The target is a host attachment protein from an unclassified Novosphingobium.

Target sequence: MLLPHAAVVVIVDGHGWSLLRNGGNETEPELHALPLPELVEHNHGSGGRHGSSSGGTSAHQMREDAHAAAVADWLNRQVAGHKLEHIVVIATPRTLGELRRHYTPAVERALVGELAKNLLGRQPQEVLQALRAPLQ

Starting nanobody, numbered sequentially along the chain: QVQLQESGGGLVQAGGSLRLSCAGSGRISGLSAVAWFRQAPGKEREFVSSIRIRSGIPVYRDSVKGRFTIARDNAANAVYLQMNSLKPEDTAVYYCAATPFSDFSLYWGQGTQVTVSS

A model of the two together, with the target as the first chain:
């Protein structure tokens, strides 16, 4: 596999996230956990309508969408500030779709890959194995 | 599935130049990275250079920095390795490799011979 040195792997689901970094070289990656920064909430996923709160699944979806928007906003700021250069995103399929709606063009250029899986809570070695063998 | 074809290898005198080309069966814009590896007889295959397709950011092994340049050309749907100031130690089979954006597997070309005579 080709994973840039210092690439940041962002693992996201509907409720949480984690960050890893490749401390290894491009052909011999080695993932290490990073401390998590605080996320800033935004009205991205709830934009426009504060209508009825009926339909409990849509209230949950709005909270999950707000979480995804907050993660994307963090990525947008880090890339704009030149603090991240290479990004891998690993997210549940729904979360991945919502994240994509919020990326800036700069983040889109910094993306080196995406994996549509739920890997939050996995150890760095398990995440690396999942990246090496996304067999179809 | 990615299929890759290298071209541009050959015999050159030390100090000379060659340009390798890597073309895919599909569009290179769907790839995450394209890389060049090389393997000399009796040695392990080694990384030479890579380029991130979206960002254009290259990486080079230290021994080729300043002599080799990797570049993408989206219009030609190809990635090039310009090799200048070639040395006999650069003699190897050069392999193009690629990784798709949503699949981190490496897909390999068949290789092209580069021979640098002293």
């Amino acid at each position: 596999m080709l994973l840039p040195h210092a690439a940041v792997v962002v693992i996201v689901d509907g409720h949480g996230w984690s960050l890893l970094r490749n401390g290894g070289n491009e052909t011999e990656p080695e993932l290490h956990a990073l401390p998590l920064p605080e996320l800033v909430e935004h009205n991205h996923g709830s934009g426009g309508r504060h209508g009825s709160s009926s339909g409990g699944t849509s209230a949950h979806q709005m909270r999950e969408d707000a979480h995804a928007a907050a993660v994307a906003d963090w990525l947008n700021r880090q890339v704009a500030g030149h603090k991240l250069e290479h990004i891998v995103v690993i997210a549940t399929p729904r979360t991945l779709g919502e994240l994509r709606r919020h990326y800036t063009p700069a983040v889109e250029r910094a993306l080196v890959g995406e994996l549509a899986k739920n890997l939050l809570g996995r150890q760095p070695q398990e995440v690396l194995q999942a990246l090496r063998a996304p067999l179809q | 599935q990615v299929q890759l074809q290298e071209s541009g290898g050959g015999l050159v005198q030390a100090g000379g130049s060659l340009r390798l080309s890597c073309a895919g069966s599909g569009r290179i814009s769907g790839l995450s990275a394209v890389a060049w590896f090389r393997q000399a007889p009796g040695k392990e295959r080694e990384f030479v250079s890579s380029i991130r397709i979206r960002s254009g950011i290259p990486v080079y092994r230290d021994s080729v920095k300043g002599r080799f340049t990797i570049a993408r050309d989206n219009a030609a749907n190809a990635v090039y390795l310009q090799m200048n100031s070639l040395k006999p130690e650069d003699t190897a089979v050069y392999y193009c490799a690629a990784t798709p954006f949503s699949d981190f597997s490496l897909y390999w070309g068949q290789g092209t011979q580069v021979t640098v005579s002293s």

All structures and effects on binding described here come from computation and have not been measured.

Is complex formation predicted to be favoured or disfavoured by mutating the binder's arginine 54 to tyrosine? Strongly disfavoured. Arg54, in CDR2, hydrogen-bonds to the backbone of the target's Glu108 and lies against Arg109, both in a helix. The mutant cannot be placed reliably on the target. A rigid ring probably cannot copy arginine's flexible reach to that backbone.

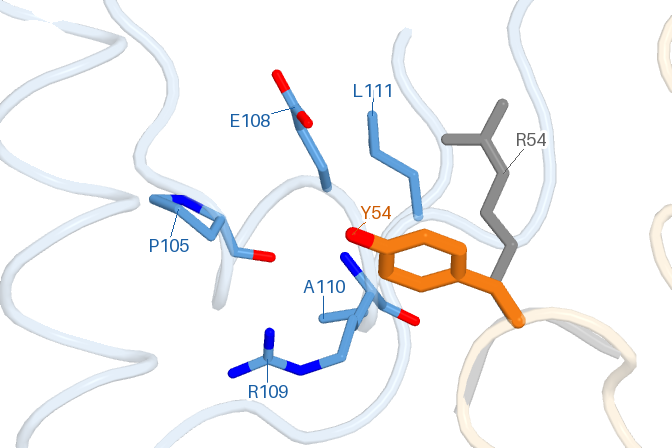
Arginine 54 to tyrosine near the target's Glu108 and Arg109, with the old side chain gray, the new one orange and target residues blue. Here and below, any dashes link polar atoms that lie close in one sampled model; only those that persist from model to model count as bonds in the text.

Does mutating arginine 52 to tryptophan, serine 105 to lysine and leucine 106 to arginine hurt or help predicted binding? It hurts badly. In CDR2, Arg52 forms a salt bridge with the target's Glu26, hydrogen-bonds to the Leu2 backbone and contacts Leu2, Pro4 and Val112. In CDR3, Ser105 grazes the target's Arg132 and Pro134, while Leu106 rests on Leu2. No dependable complex emerges. Extra bulk or positive charge could be responsible, but the three effects cannot be separated.

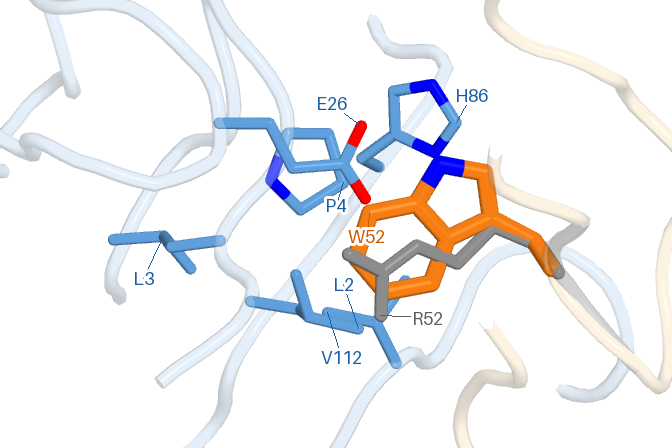
Arginine 52 to tryptophan, with the target's Leu2, Pro4, Glu26 and Val112.

Is the serine 105 to tryptophan mutant predicted to strengthen or weaken binding? To weaken it greatly. Ser105 only brushes the target's Arg132 and Pro134, yet with tryptophan the binding position becomes uncertain. Those light contacts do not explain the loss, though the large ring may crowd the interface or reshape CDR3.

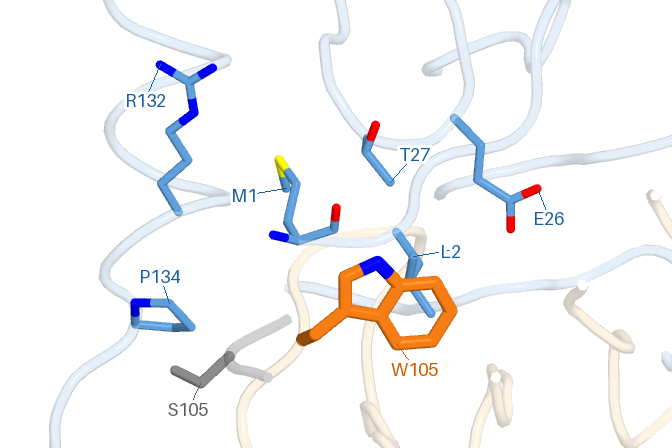
Serine 105 to tryptophan, with the target's Arg132 and Pro134.

What happens to computed affinity on mutating serine 50 to asparagine, serine 102 to asparagine and phenylalanine 104 to leucine? It falls sharply. Ser50 in CDR2 hydrogen-bonds to the target's Glu26. In CDR3, Ser102 skims Glu114, and Phe104 sits against a largely nonpolar patch of Met1, Val88, Gly113 and Leu131. The mutant has no convincing bound arrangement. Asparagine may fit poorly beside Glu26, although no mutation is tested alone here.

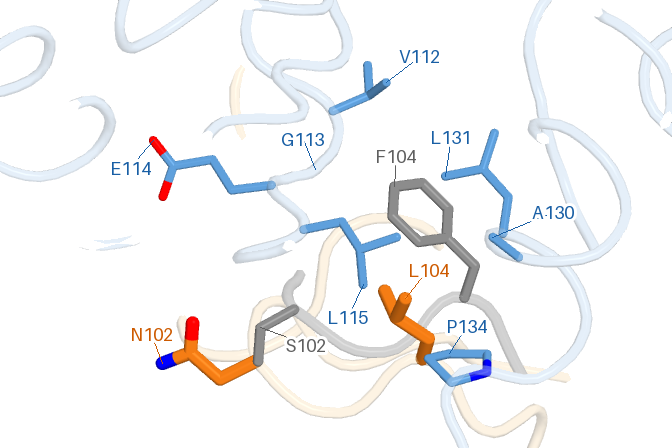
Phenylalanine 104 to leucine and serine 102 to asparagine, with the target's Gly113, Glu114 and Leu131.

How would you describe the expected impact of arginine 52 to phenylalanine on binding? Positive, most likely, and this mutant becomes the best design so far. Phe52 gives up the salt bridge to the target's Glu26 and the hydrogen bond to Leu2, but still contacts Leu2, Pro4 and Val112, and adds His86. Nearby, the binder's Ser55 gains a hydrogen bond to His86 and a backbone-to-backbone bond with Arg109. This mostly hydrophobic surface seems to suit a phenyl ring better than a charged group.

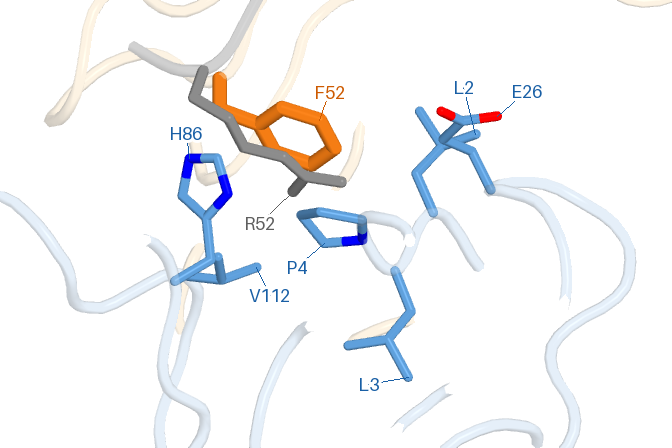
Arginine 52 to phenylalanine, with the target's Leu2, Pro4, Glu26, His86 and Val112.

With Phe52 carried forward, is the modelled complex favoured or disfavoured by isoleucine 57 to asparagine, valine 59 to asparagine and phenylalanine 101 to valine? Heavily disfavoured. In CDR2, Ile57 leans on the target's His86 and Val59 on Glu26. Phe101, in CDR3, lies along the target from Leu111 to Glu114, where a loop becomes a strand, and shares a backbone hydrogen bond with Glu114. The mutant finds no reliable placement, perhaps because it sheds nonpolar surface at three sites together.

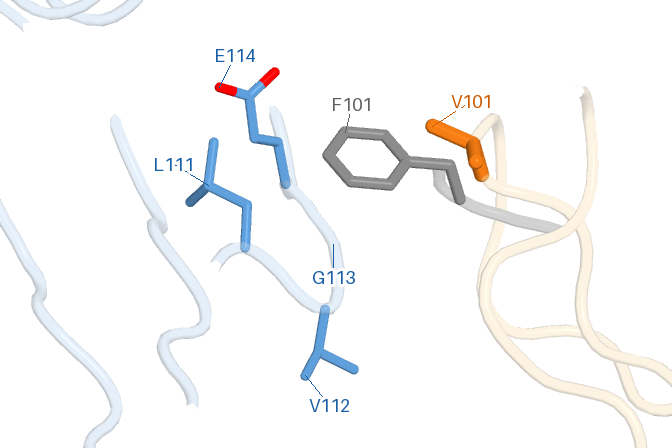
Phenylalanine 101 to valine, with the target's Leu111, Val112, Gly113 and Glu114.

Does phenylalanine 104 to leucine alone hurt or help predicted binding? Neither, so Phe104 stays. Leucine still reaches the target's Met1 and Val88 but loses Gly113, Glu114 and Leu131. The ring's wider coverage appears dispensable, which points to the asparagines, or the combination, as the trouble in the earlier mutant containing Leu104.

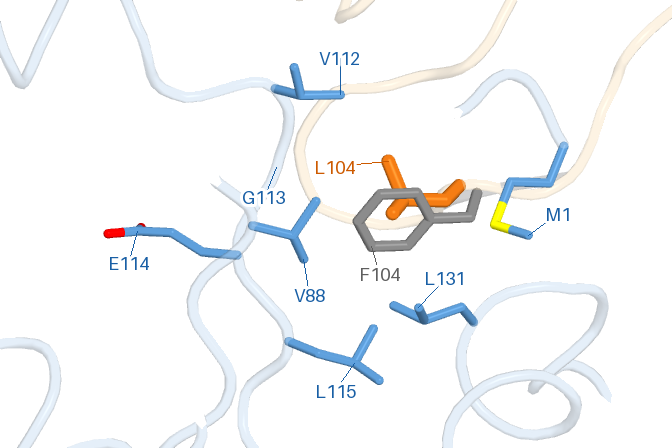
Phenylalanine 104 to leucine, with the target's Met1, Val88, Gly113, Glu114 and Leu131.

Is leucine 106 to isoleucine predicted to strengthen or weaken binding? Neither; predicted binding stays about the same, and Leu106 is kept. The side chain shifts from the target's Leu2 to Met1, plausibly trading one hydrophobic contact for an equivalent one.

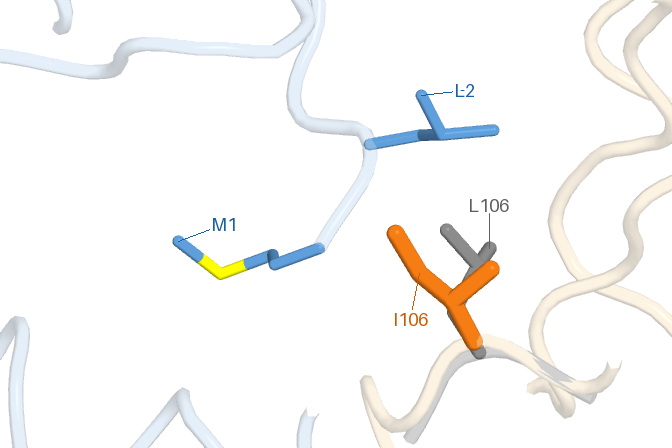
Leucine 106 to isoleucine, with the target's Met1 and Leu2.

How does computed affinity respond to phenylalanine 101 to tyrosine, phenylalanine 104 to tyrosine and serine 105 to glutamine? It decreases steeply. Tyr101 makes no lasting contact, forfeiting both the packing and the backbone bond to the target's Glu114. Tyr104 loses Val88 and Leu131 while gaining Val112, and Gln105 settles on Leu135. The binder's Ser32, in CDR1, loses its hydrogen bond to the Val112 backbone, and framework residues Phe37 and Phe47 stop packing against Thr27, turning instead to Leu2 and a backbone bond with Thr27, respectively. The whole binder seems to shift, possibly to accommodate the added hydroxyls.

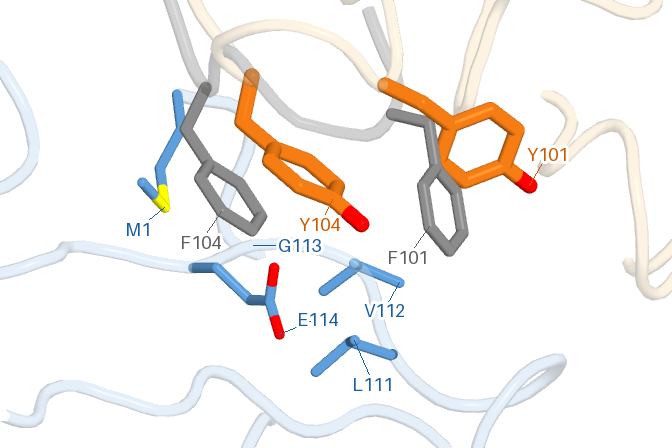
Phenylalanines 101 and 104 to tyrosine, with the target's Met1 and Leu111 through Glu114.

What is the expected impact on binding of aspartate 103 to tryptophan, serine 105 to glycine and leucine 106 to alanine? Strongly negative, most likely. Asp103 in CDR3 hardly reaches the target's Pro134, whereas Trp103 lies along Ala133 to Leu135 and hydrogen-bonds to the backbone of Arg132 and Ala133. The binder's Phe104 also gains a backbone bond with Leu131. Gly105 just grazes Leu131, and Ala106 loses hold of Leu2. The contacts do not readily explain so large a decline, but they show that adding contacts need not improve a design.

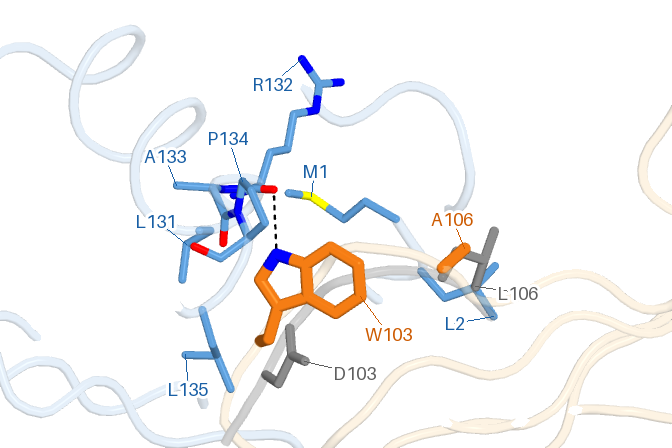
Aspartate 103 to tryptophan and leucine 106 to alanine, with the target's Leu2 and Arg132 through Leu135.

Do serine 32 to proline, aspartate 103 to alanine and serine 105 to threonine favour or disfavour the predicted complex? They disfavour it markedly. Ser32 hydrogen-bonds to the backbone of the target's Val112, while the other two residues have only glancing contact around Pro134. No trustworthy bound structure results. Proline cannot donate a hydrogen bond and restricts the loop's shape, making it a plausible but unproven cause.

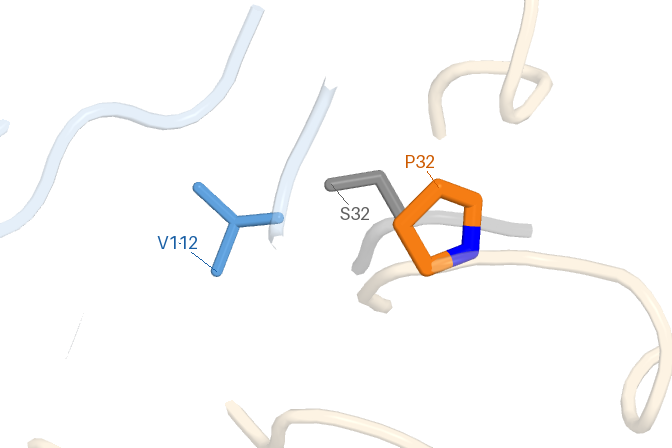
Serine 32 to proline, with the target's Val112.

Does phenylalanine 104 to tyrosine on its own hurt or help modelled binding? It hurts severely. Tyr104 leaves the target's Met1, Val88 and Leu131, lying instead along Val112 to Glu114. The binder also loses the hydrogen bonds from Ser32 to Val112 and from Ser55 to His86, and its Phe37 moves from Thr27 to Leu2. Since leucine is tolerated, the likely problem is that a hydroxyl at the tip of an already large ring does not fit this patch.

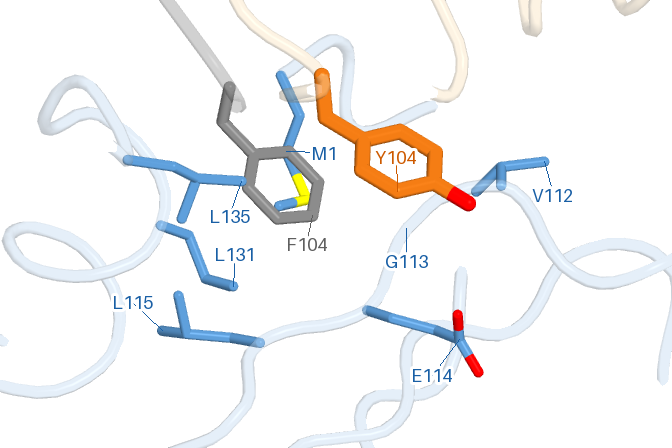
Phenylalanine 104 to tyrosine, with the target's Met1, Val112, Gly113, Glu114 and Leu131.

Is phenylalanine 101 to glutamine predicted to strengthen or weaken binding? To weaken it substantially, leaving no well-defined complex. Glutamine could in principle keep the backbone bond to the target's Glu114, but it lacks the flat, nonpolar face that covers Leu111, Val112 and Gly113. That face probably anchors CDR3.

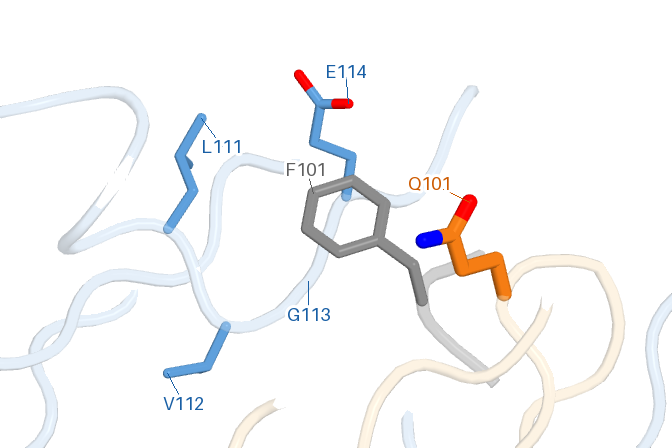
Phenylalanine 101 to glutamine, with the target's Leu111 through Glu114.

What do serine 55 to glutamate, phenylalanine 101 to isoleucine and phenylalanine 104 to leucine do to computed affinity? It drops a long way, and the binder's placement is unresolved. Leu104 is neutral alone, so suspicion falls on the other two. Glutamate may be too long to reproduce Ser55's hydrogen bond to the target's His86, and branched isoleucine may not lie along Leu111 to Glu114 as the ring does.

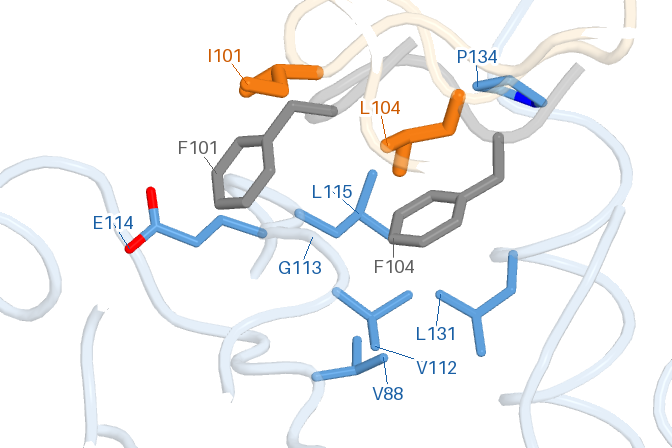
Phenylalanine 104 to leucine and phenylalanine 101 to isoleucine, with the target's Val88, Val112, Gly113, Glu114 and Leu131.

How would you describe the predicted impact of serine 102 to arginine? Positive, most likely, and Arg102 joins Phe52 in the best design so far. Serine only skims the target's Glu114, whereas the longer arginine forms a salt bridge with it. The new charge also comes close to the target's Arg100, but the attraction apparently outweighs that repulsion.

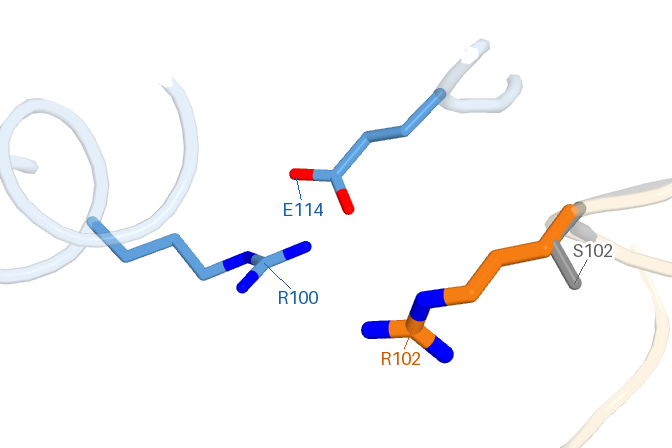
Serine 102 to arginine, with the target's Arg100 and Glu114.

Is complex formation predicted to be favoured or disfavoured by glycine 30 to serine, isoleucine 57 to alanine and phenylalanine 104 to serine? Favoured, and all three are kept. Position 30, in CDR1, has no persistent target contact before or after. Ala57 gives up packing against the target's Glu85 and His86, retaining only a light touch on His86. Ser104 stays against Leu131, forms a backbone-to-backbone bond with Met1 and hydrogen-bonds to the backbone of Ala130. The binder's Thr99 gains contact with Met1, while its Ser32 and Leu106 stop packing against Val112 and Leu2, respectively. A small residue at 104 may let CDR3 approach the target's backbone, though the gain cannot be assigned to any one mutation.

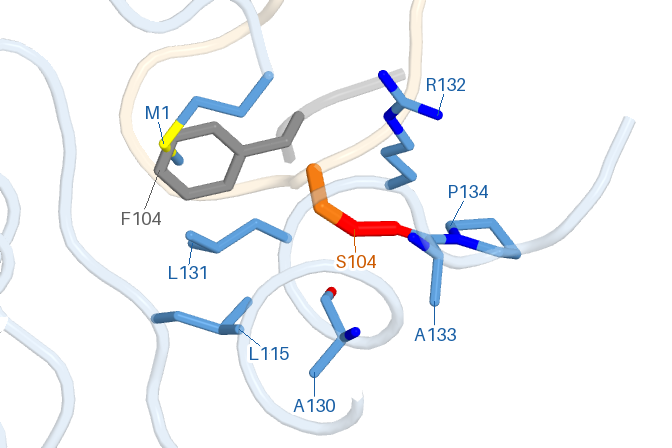
Phenylalanine 104 to serine, with the target's Met1, Ala130 and Leu131.

This last mutant is the best overall, with a confidently modelled interface and far better predicted binding than the start. It carries Ser30, Phe52, Ala57, Arg102 and Ser104.

Final sequence: QVQLQESGGGLVQAGGSLRLSCAGSGRISSLSAVAWFRQAPGKEREFVSSIFIRSGAPVYRDSVKGRFTIARDNAANAVYLQMNSLKPEDTAVYYCAATPFRDSSLYWGQGTQVTVSS

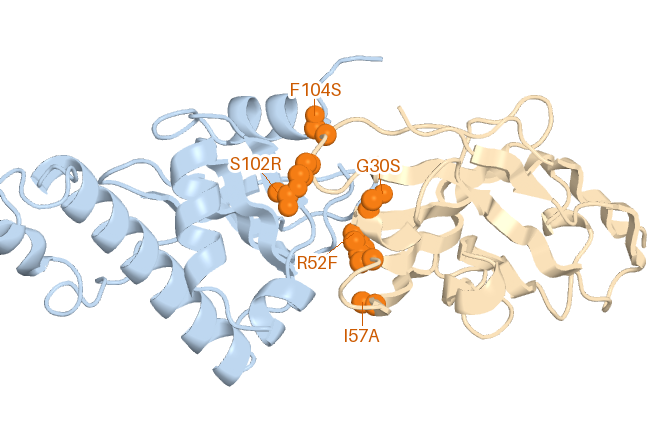
The final complex, with the target pale blue, the binder pale orange and side chains that differ from the start as orange spheres.

What, then, does this target want from a binder? The predictions favour phenylalanine at binder position 52, against the target's Leu2, Pro4 and Val112, and another at 101, along Leu111 to Glu114. They favour arginine at 54 to reach Glu108, and at 102 to pair with Glu114. Serines at 32, 50 and 55 supply hydrogen bonds to the target's Val112, Glu26 and His86, while the binder's Phe37, Phe47 and Val59 cover Glu26 and Thr27. Position 104 accepts phenylalanine or leucine, and in the best combination a serine that bonds to the target's backbone. Position 106 takes leucine or isoleucine.

The predictions argue against tyrosine at 54 or 104, tryptophan at 105 and glutamine at 101, each damaging alone. Every other replacement tried at 101 or 105, and those at 32, 50 and 55, also fare poorly, but only in combinations, so the case against them is less certain.